# Minibinder replacements against a Caudoviricetes coil containing protein

The target was the coil containing protein of an unclassified Caudoviricetes, possibly a single domain of it.

Target sequence: MTNLEAMQDADLRQMIRDVELLERLLSNLVGYRCPPKGSSSLDWDIYRGKCVRRNTLKNDITRLQELITERWRELVEEGYESTI

Starting minibinder sequence: KEELLRELSELIEYLERLIRYYKRELRRLLEANGGGYSDAALEVIEKIIFFEDVLNIAKGKRKSVRETDDPEFIEEVRKIVKEIREKVEKLIQ

Co-folded model of the target and the binder:
């Protein structure tokens, strides 16, 4: 299976779309700043949750990119084995 | 105290219904777009994330209210319930 044919795999394409979603969600959180002085305790609770989510998104993106690379290698290896 | 616990339970049920509604809408949007994430789907995802965040806060506050009689804390939670409802109403417009 060539690199181009591996890129047609439905599971691989969905993982790439999922990474793109996570990157868009992370982009929306990059500019998030701490609440102004005098903000309610709810605003601070929400902010703390966004800080945790920003870090979680970064880790999820990295992990999903690793899974994409692994899947791509598996597909290429299957194609190589078939031609041999 | 008992009134606040009732208000918290009502808020929690309301948020759970909203989350179910928007998750169904998300599924519809994804199916219509072949599994791709449209801008409309992204907006729905952001709403679900926010509703889940405030749902968890409300559940935590309900547990805390059951465990204390401190009138200052109870008044703070009443304010939080009002603020959550206001923020939710802005999002669903």
């Amino acid at each position: 299976m060539t690199n181009l044919e591996a890129m047609q795999d439905a599971d691989l394409r969905q993982m790439i779309r999922d990474v793109e979603l996570l990157e868009r969600l992370l982009s929306n959180l990059v500019g998030y700043r701490c609440p102004p002085k005098g903000s309610s305790s709810l605003d601070w609770d929400i902010y703390r949750g966004k800080c945790v989510r920003r870090n979680t998104l970064k880790n999820d993106i990295t992990r999903l990119q690793e899974l994409i690379t692994e899947r791509w290698r598996e597909l290429v290896e299957e194609g190589y084995e078939s031609t041999i | 105290k008992e009134e606040l616990l009732r208000e918290l339970s009502e808020l929690i049920e309301y948020l759970e219904r909203l989350i179910r509604y928007y998750k169904r809408e998300l599924r519809r949007l994804l199916e219509a777009n072949g599994g791709g994430y449209s801008d409309a789907a992204l907006e729905v995802i952001e709403k679900i994330i926010f509703f889940e965040d405030v749902l968890n806060i409300a559940k935590g506050k309900r547990k805390s209210v059951r465990e204390t009689d401190d009138p200052e804390f109870i008044e703070e939670v009443r304010k939080i319930v009002k603020e959550i409802r206001e923020k939710v109403e802005k999002l669903i417009q």

Every structure and every effect on binding described here came from computation, not experiment.

## 1. K1R

In a word, the prediction for K1R was neutral. Neither lysine nor arginine at the binder's N-terminus made lasting contact with the target. The salt bridge from binder Asp39 to target Arg24 disappeared without apparent cost, and the starting design remained the parent sequence.

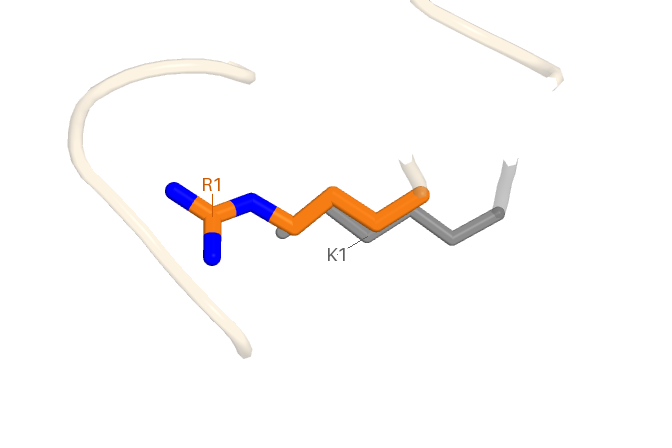
K1R is shown with no target residue near enough to draw; close-ups colour the old side chain gray, the new one orange and target residues blue. Throughout, dashed lines are the polar contacts of just the one model drawn; a bond that most other predictions lack is treated as absent in the text.

## 2. G35L, D53M, E83A

After G35L, D53M and E83A, the binder was predicted to hold the target far more loosely than the parent sequence did. Leu35, like the loop glycine before it, only grazed the target. In helix 2, Met53 traded a salt bridge with target Arg53 for contact with target Ile46, Gly49 and Lys50. In helix 3, Ala83 gave up the glutamate's hydrogen bond to target Ser40 and most of its contact with target Leu42. Binder Tyr37 also lost its packing against target Asp18. No single replacement could be blamed, and all were discarded.

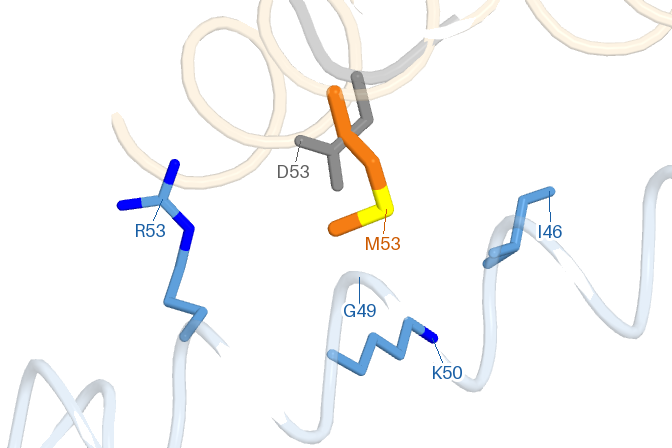
D53M is shown with target Ile46, Gly49, Lys50 and Arg53.

## 3. L42H, E83K

The L42H, E83K mutant was predicted to bind far worse and was dropped. It could not be placed reliably on the target, so its contacts were unknown. Binder Leu42 had rested against target Arg24 and Leu25, where a polar ring may have fitted poorly. Lys83 reversed the charge of the target Ser40 partner, an equally plausible cause.

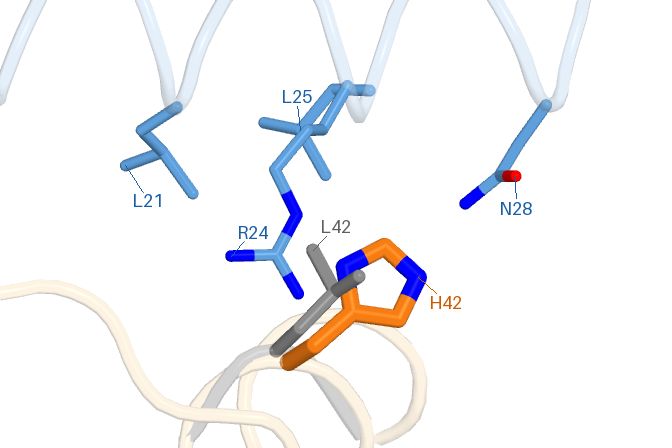
L42H, laid onto the earlier design's pose, is shown with target Leu21, Arg24, Leu25 and Asn28.

## 4. Y37R, D53E

Summed up briefly, the prediction for Y37R with D53E was much worse, and neither was kept. No dependable complex emerged. Binder Tyr37 had lain across target Arg17, Asp18 and Leu21, with hydrogen bonds to Asp18 and, through its backbone, Arg24. Replacing that ring with a positive charge near target arginines seemed the likelier problem, since Glu53 preserved the aspartate's charge, but the two were not separated.

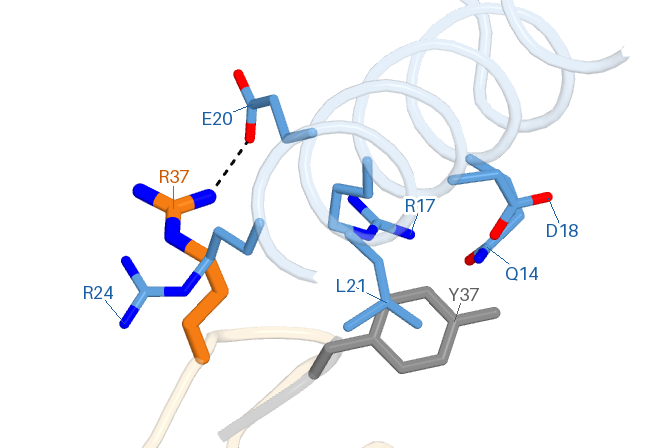
Y37R is shown with target Gln14, Arg17, Asp18, Glu20, Leu21 and Arg24.

## 5. G35E, D39T, I45Y

With G35E, D39T and I45Y, the predicted hold on the target was far looser, and the parent sequence stood. The modelled arrangement was too uncertain to interpret. Glu35 replaced a flexible loop glycine, Thr39 removed the charge that had paired with target Arg24, and Tyr45 put a large ring where isoleucine had met target Leu21 and Leu25. Crowding at those leucines was one possible explanation.

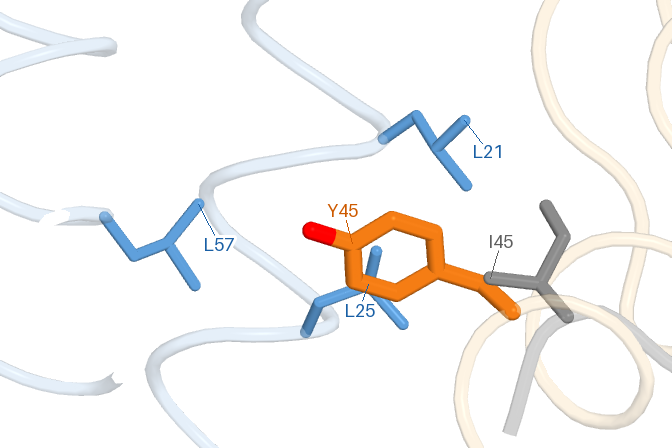
I45Y is shown with target Leu21, Leu25 and Leu57.

## 6. I49L, V54L

The I49L, V54L mutant was predicted to bind better and became the parent sequence. Both positions lay in helix 2. Leu49 preserved the isoleucine's contacts with target Leu25 and Arg53 and added a hydrogen bond from its own backbone to Arg53. Leu54 settled against target Ile46, which the shorter valine had scarcely reached. A closer fit probably helped, though the credit belonged to the pair.

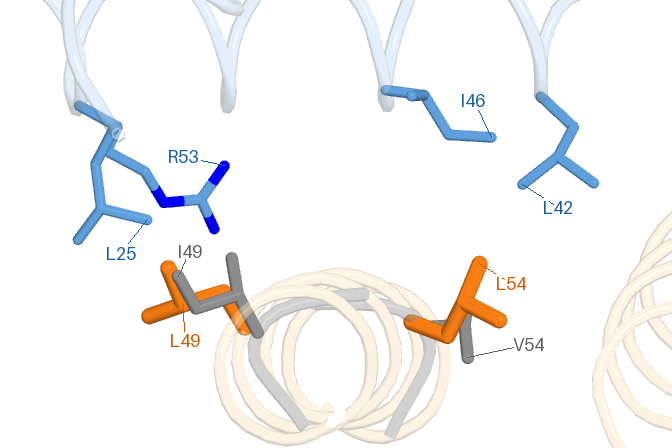
I49L and V54L are shown with target Leu25, Leu42, Ile46 and Arg53.

## 7. G36Q, K61Y

The one-word forecast for G36Q with K61Y was neutral. Loop residue 36 only brushed target Arg17, before and after. Tyr61 exchanged the lysine's salt bridge to target Asp45 for a hydrogen bond, suggesting that an uncharged donor could serve there. Binder Glu83 lost contact with target Leu42. Neither replacement was carried forward.

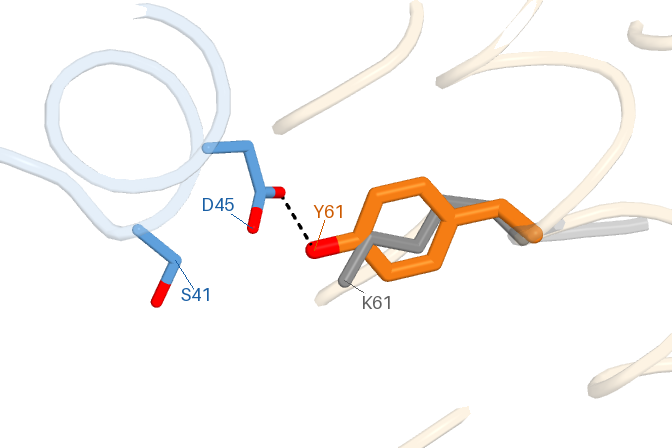
K61Y is shown with target Ser41 and Asp45.

## 8. L42W

After L42W, the binder was expected to grip the target more loosely than the parent sequence, which was retained. Binder Leu42 had touched target Leu25 in that parent, whereas tryptophan spread across Leu21, Arg24 and Leu25. However, binder Tyr37 lost its packing against target Asp18, and binder Asp39 its salt bridge to target Arg24. The large indole may have gained contact by disturbing its neighbours.

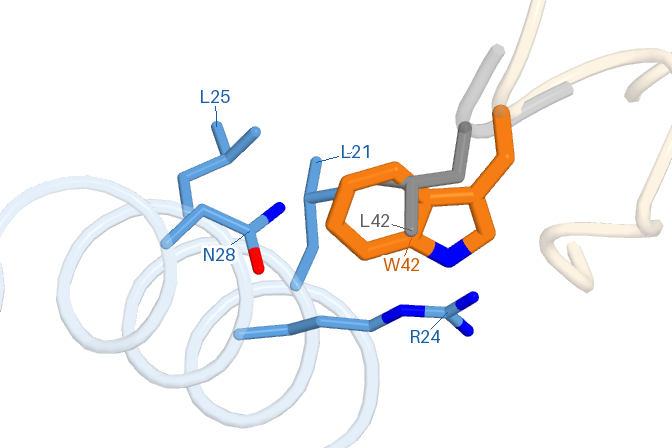
L42W is shown with target Leu21, Arg24, Leu25 and Asn28.

## 9. L42V

The L42V mutant bound better in the prediction and became the parent sequence. Valine leaned on target Arg24 instead of Leu25, and binder Leu49 also lost touch with Leu25. These contacts did not explain the gain, although a compact side chain may have let the surrounding residues settle more comfortably.

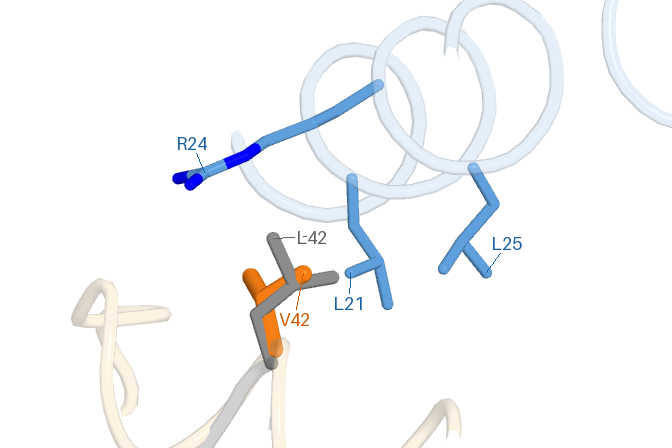
L42V is shown with target Leu21, Arg24 and Leu25.

## 10. G36N

Neutral best described the predicted effect of G36N, which was not kept. Asparagine, like glycine and glutamine at this binder position, only skimmed target Arg17. The parent's hydrogen bond from the backbone of binder Gly35 to target Gln14 vanished with no evident penalty.

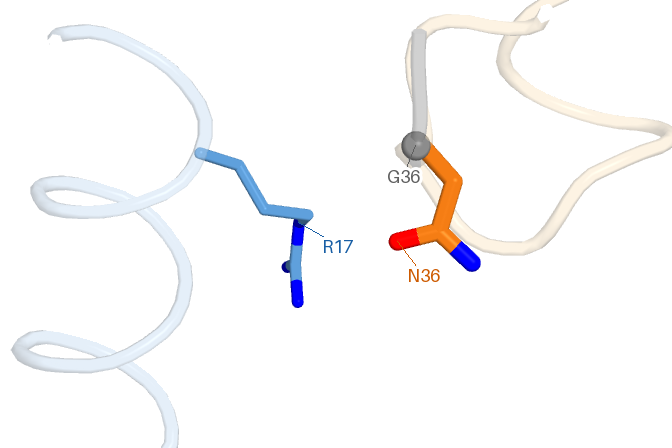
G36N is shown with target Arg17.

## 11. V42Y, E46Y

Following V42Y and E46Y, the modelled hold on the target was looser, and the mutant was set aside. Tyr42 added target Leu21 to the valine's Arg24 contact. Tyr46 kept the glutamate's contact with target Leu25 and its hydrogen bond to Asn28, while also lying against Asn28. Binder Leu49 regained target Leu25. The broader contact left the decline unexplained, though two tyrosines a helical turn apart may have been hard to accommodate.

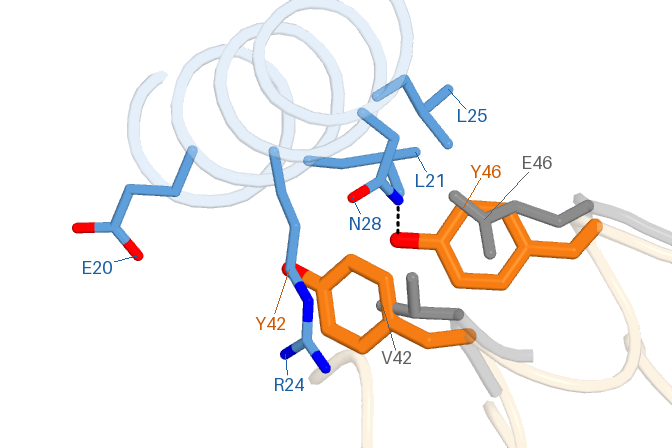
V42Y and E46Y are shown with target Glu20, Leu21, Arg24, Leu25 and Asn28.

## 12. L49Y, D53Q

The L49Y, D53Q mutant was predicted to bind about as well as the parent sequence and did not replace it. Tyr49 stayed against target Arg53 but swapped the backbone hydrogen bond to that residue for one to the main chain of target Gly49. Gln53 gave up the Arg53 salt bridge, instead touching target Ile46 and hydrogen-bonding to its backbone. Binder Glu46 took over the pairing with Arg53, while binder Lys61 lost its bridge to target Asp45. Gains and losses apparently balanced.

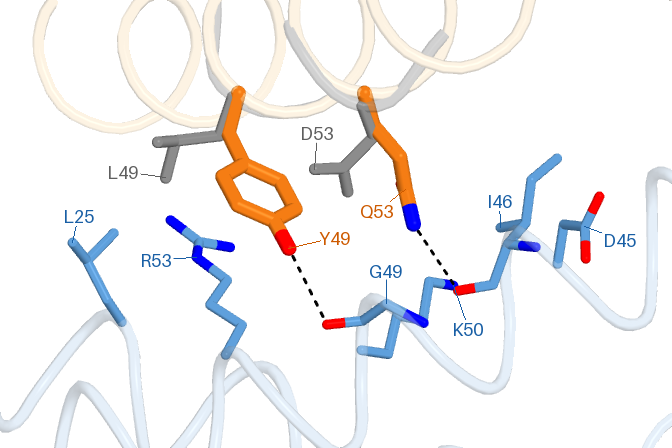
L49Y and D53Q are shown with target Leu25, Asp45, Ile46, Gly49, Lys50 and Arg53.

## 13. F73Y

In a word, F73Y was computed to be neutral, and it was left out. Neither ring at this helix 3 position engaged the target consistently, so the added hydroxyl presumably had little to offer the interface.

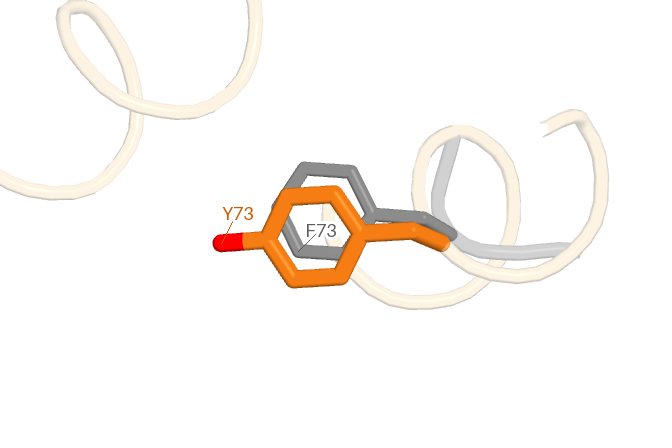
F73Y is shown with no target residue close enough to draw.

## 14. G35D, I45G, E46R

After G35D, I45G and E46R, the binder was predicted to hold on far more loosely, so the parent sequence stayed. Asp35 replaced a backbone hydrogen bond to target Gln14 with a salt bridge to Arg13. Gly45 all but abandoned target Leu21 and Leu25, and Arg46 touched Asn28 but lost the hydrogen bond and the Leu25 contact.

Elsewhere, binder Leu26, Tyr37 and Leu49 picked up target Leu21, Glu20 and Leu25, respectively, while hydrogen bonds from binder Leu49 to target Arg53 and binder Glu83 to target Ser40 broke. Exchanging a hydrophobic side chain for helix-destabilizing glycine was a likely, but not isolated, cause.

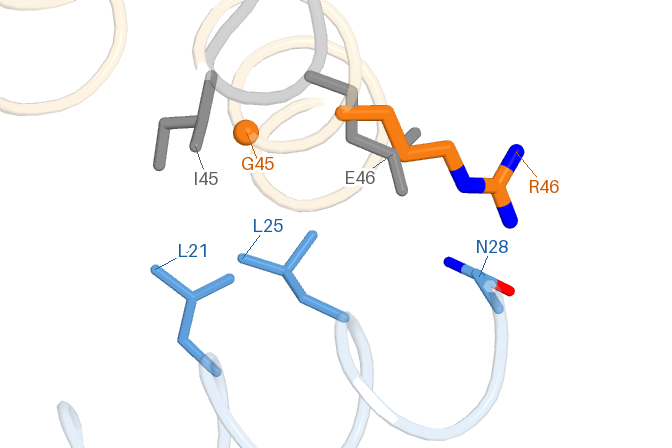
I45G and E46R are shown with target Leu21, Leu25 and Asn28.

## 15. L49R

The L49R mutant was predicted to bind worse and was rejected. Arginine still lay against target Arg53, but it lost the leucine's backbone hydrogen bond and brought two positive charges close together. Repulsion was a reasonable inference, given that uncharged tyrosine had been tolerated here alongside D53Q.

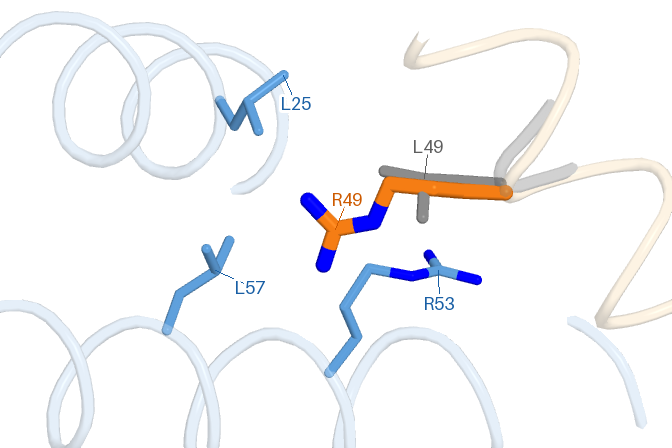
L49R is shown with target Leu25, Arg53 and Leu57.

## 16. K1P, D53L, I80N

The prediction for K1P, D53L and I80N came down to one word, better, and all three entered the parent sequence. Pro1 remained out of contact. Leu53 surrendered the salt bridge with target Arg53 to nestle against target Ile46 and Gly49, where the glycine's lack of a side chain could leave room. Asn80 hydrogen-bonded to target Ser41, which isoleucine had only brushed. Binder Leu49, Phe50 and Glu76 also gained packing against target Leu25, Lys50 and Ser41, respectively.

Either Leu53 or Asn80 could have driven the gain. Met53 had reached the same patch in a much poorer mutant, so a hydrophobic residue there was no guarantee.

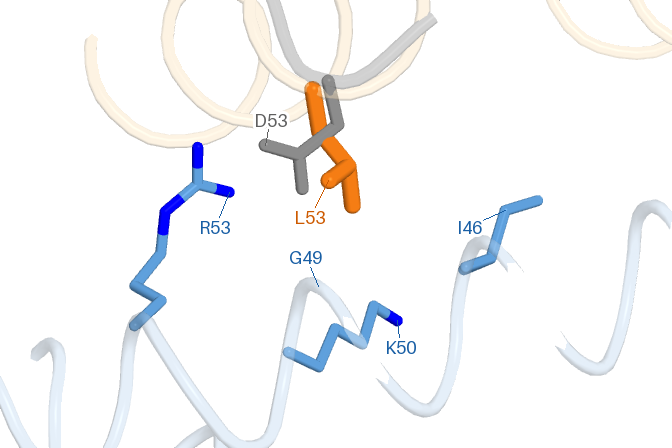
D53L is shown with target Ile46, Gly49, Lys50 and Arg53.

## 17. E46D, L49M, I84R

With E46D, L49M and I84R, the expected grip was far looser than that of the parent sequence, and none was kept. The shorter Asp46 still hydrogen-bonded to target Asn28 but no longer lay against it or Leu25. Met49 reproduced the leucine's contacts. Arg84 still touched target Leu42, but placed a charge beside that nonpolar side chain. Binder Gly35 also lost its hydrogen bond to target Gln14. Lost reach at position 46 and the charge at 84 were both plausible causes.

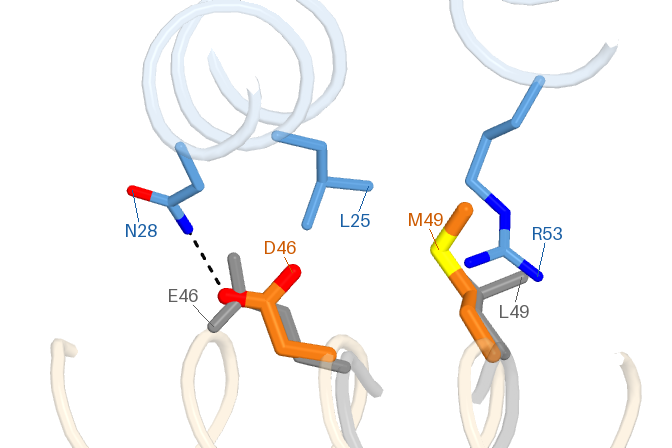
E46D and L49M are shown with target Leu25, Asn28 and Arg53.

## 18. V42F, E46M, K87Q

The V42F, E46M, K87Q mutant was predicted to bind about equally well and was not adopted. Phe42 extended beyond target Arg24 to Leu21, Leu25 and Asn28. Met46 kept the packing against Leu25 and Asn28 without the hydrogen bond. Gln87 lost the lysine's contacts with target Leu42 and Ile46 and its salt bridge to Asp43. Added nonpolar contact may have offset those losses, so a ring at binder position 42 was not always detrimental.

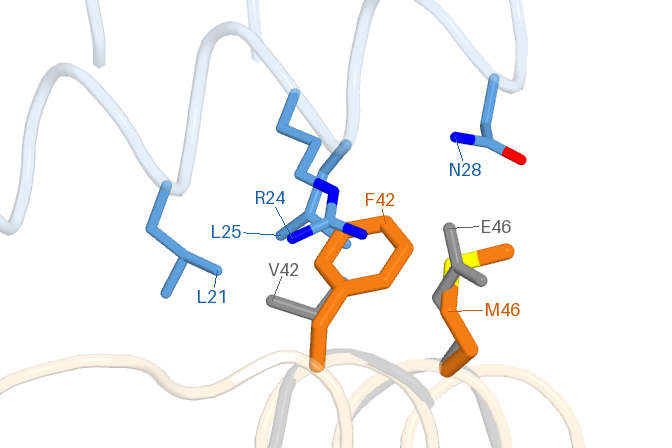
V42F and E46M are shown with target Leu21, Arg24, Leu25 and Asn28.

## The final design and what the predictions favored

The best design was mutant 16, carrying K1P, L42V, I49L, D53L, V54L and I80N. Its interface was modelled with confidence, and it was predicted to bind far better than the starting design.

Final sequence: PEELLRELSELIEYLERLIRYYKRELRRLLEANGGGYSDAAVEVIEKILFFELLLNIAKGKRKSVRETDDPEFIEEVRKNVKEIREKVEKLIQ

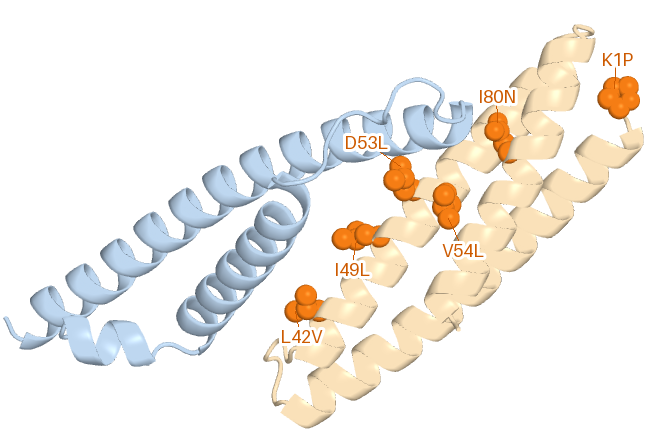
The whole final complex is shown with the target pale blue, the binder pale orange and side chains that differ from the start as orange spheres.

The predictions favored moderately sized aliphatic residues along binder helix 2. On one side, Val42, Ile45 and Leu49 covered target Leu21, Arg24, Leu25 and Arg53, beside the loop residue Tyr37. Further along, Leu53, Leu54 and Ile57 joined Phe50 around target Ile46, while Ile57 and helix 3's Ile84 met target Leu42. Binder position 46 appeared to need an unbranched side chain long enough to reach target Leu25 and Asn28, such as glutamate or methionine.

Polar partners completed the favored interface: binder Glu76 and Asn80 for target Ser41, and Glu83 for Ser40. Salt bridges from binder Asp39, Lys61 and Lys87 to target Arg24, Asp45 and Asp43 remained, although each had been lost in a neutral mutant. Binder positions 1, 36 and 73 offered little.

The clearest things to avoid were tryptophan at binder position 42 and arginine at 49, each predicted to weaken binding on its own. Replacements of binder Gly35, Tyr37, Ile45, Glu83 or Ile84 appeared only in far poorer mutants, always with other changes, so the predictions favored keeping those residues without establishing that each was essential.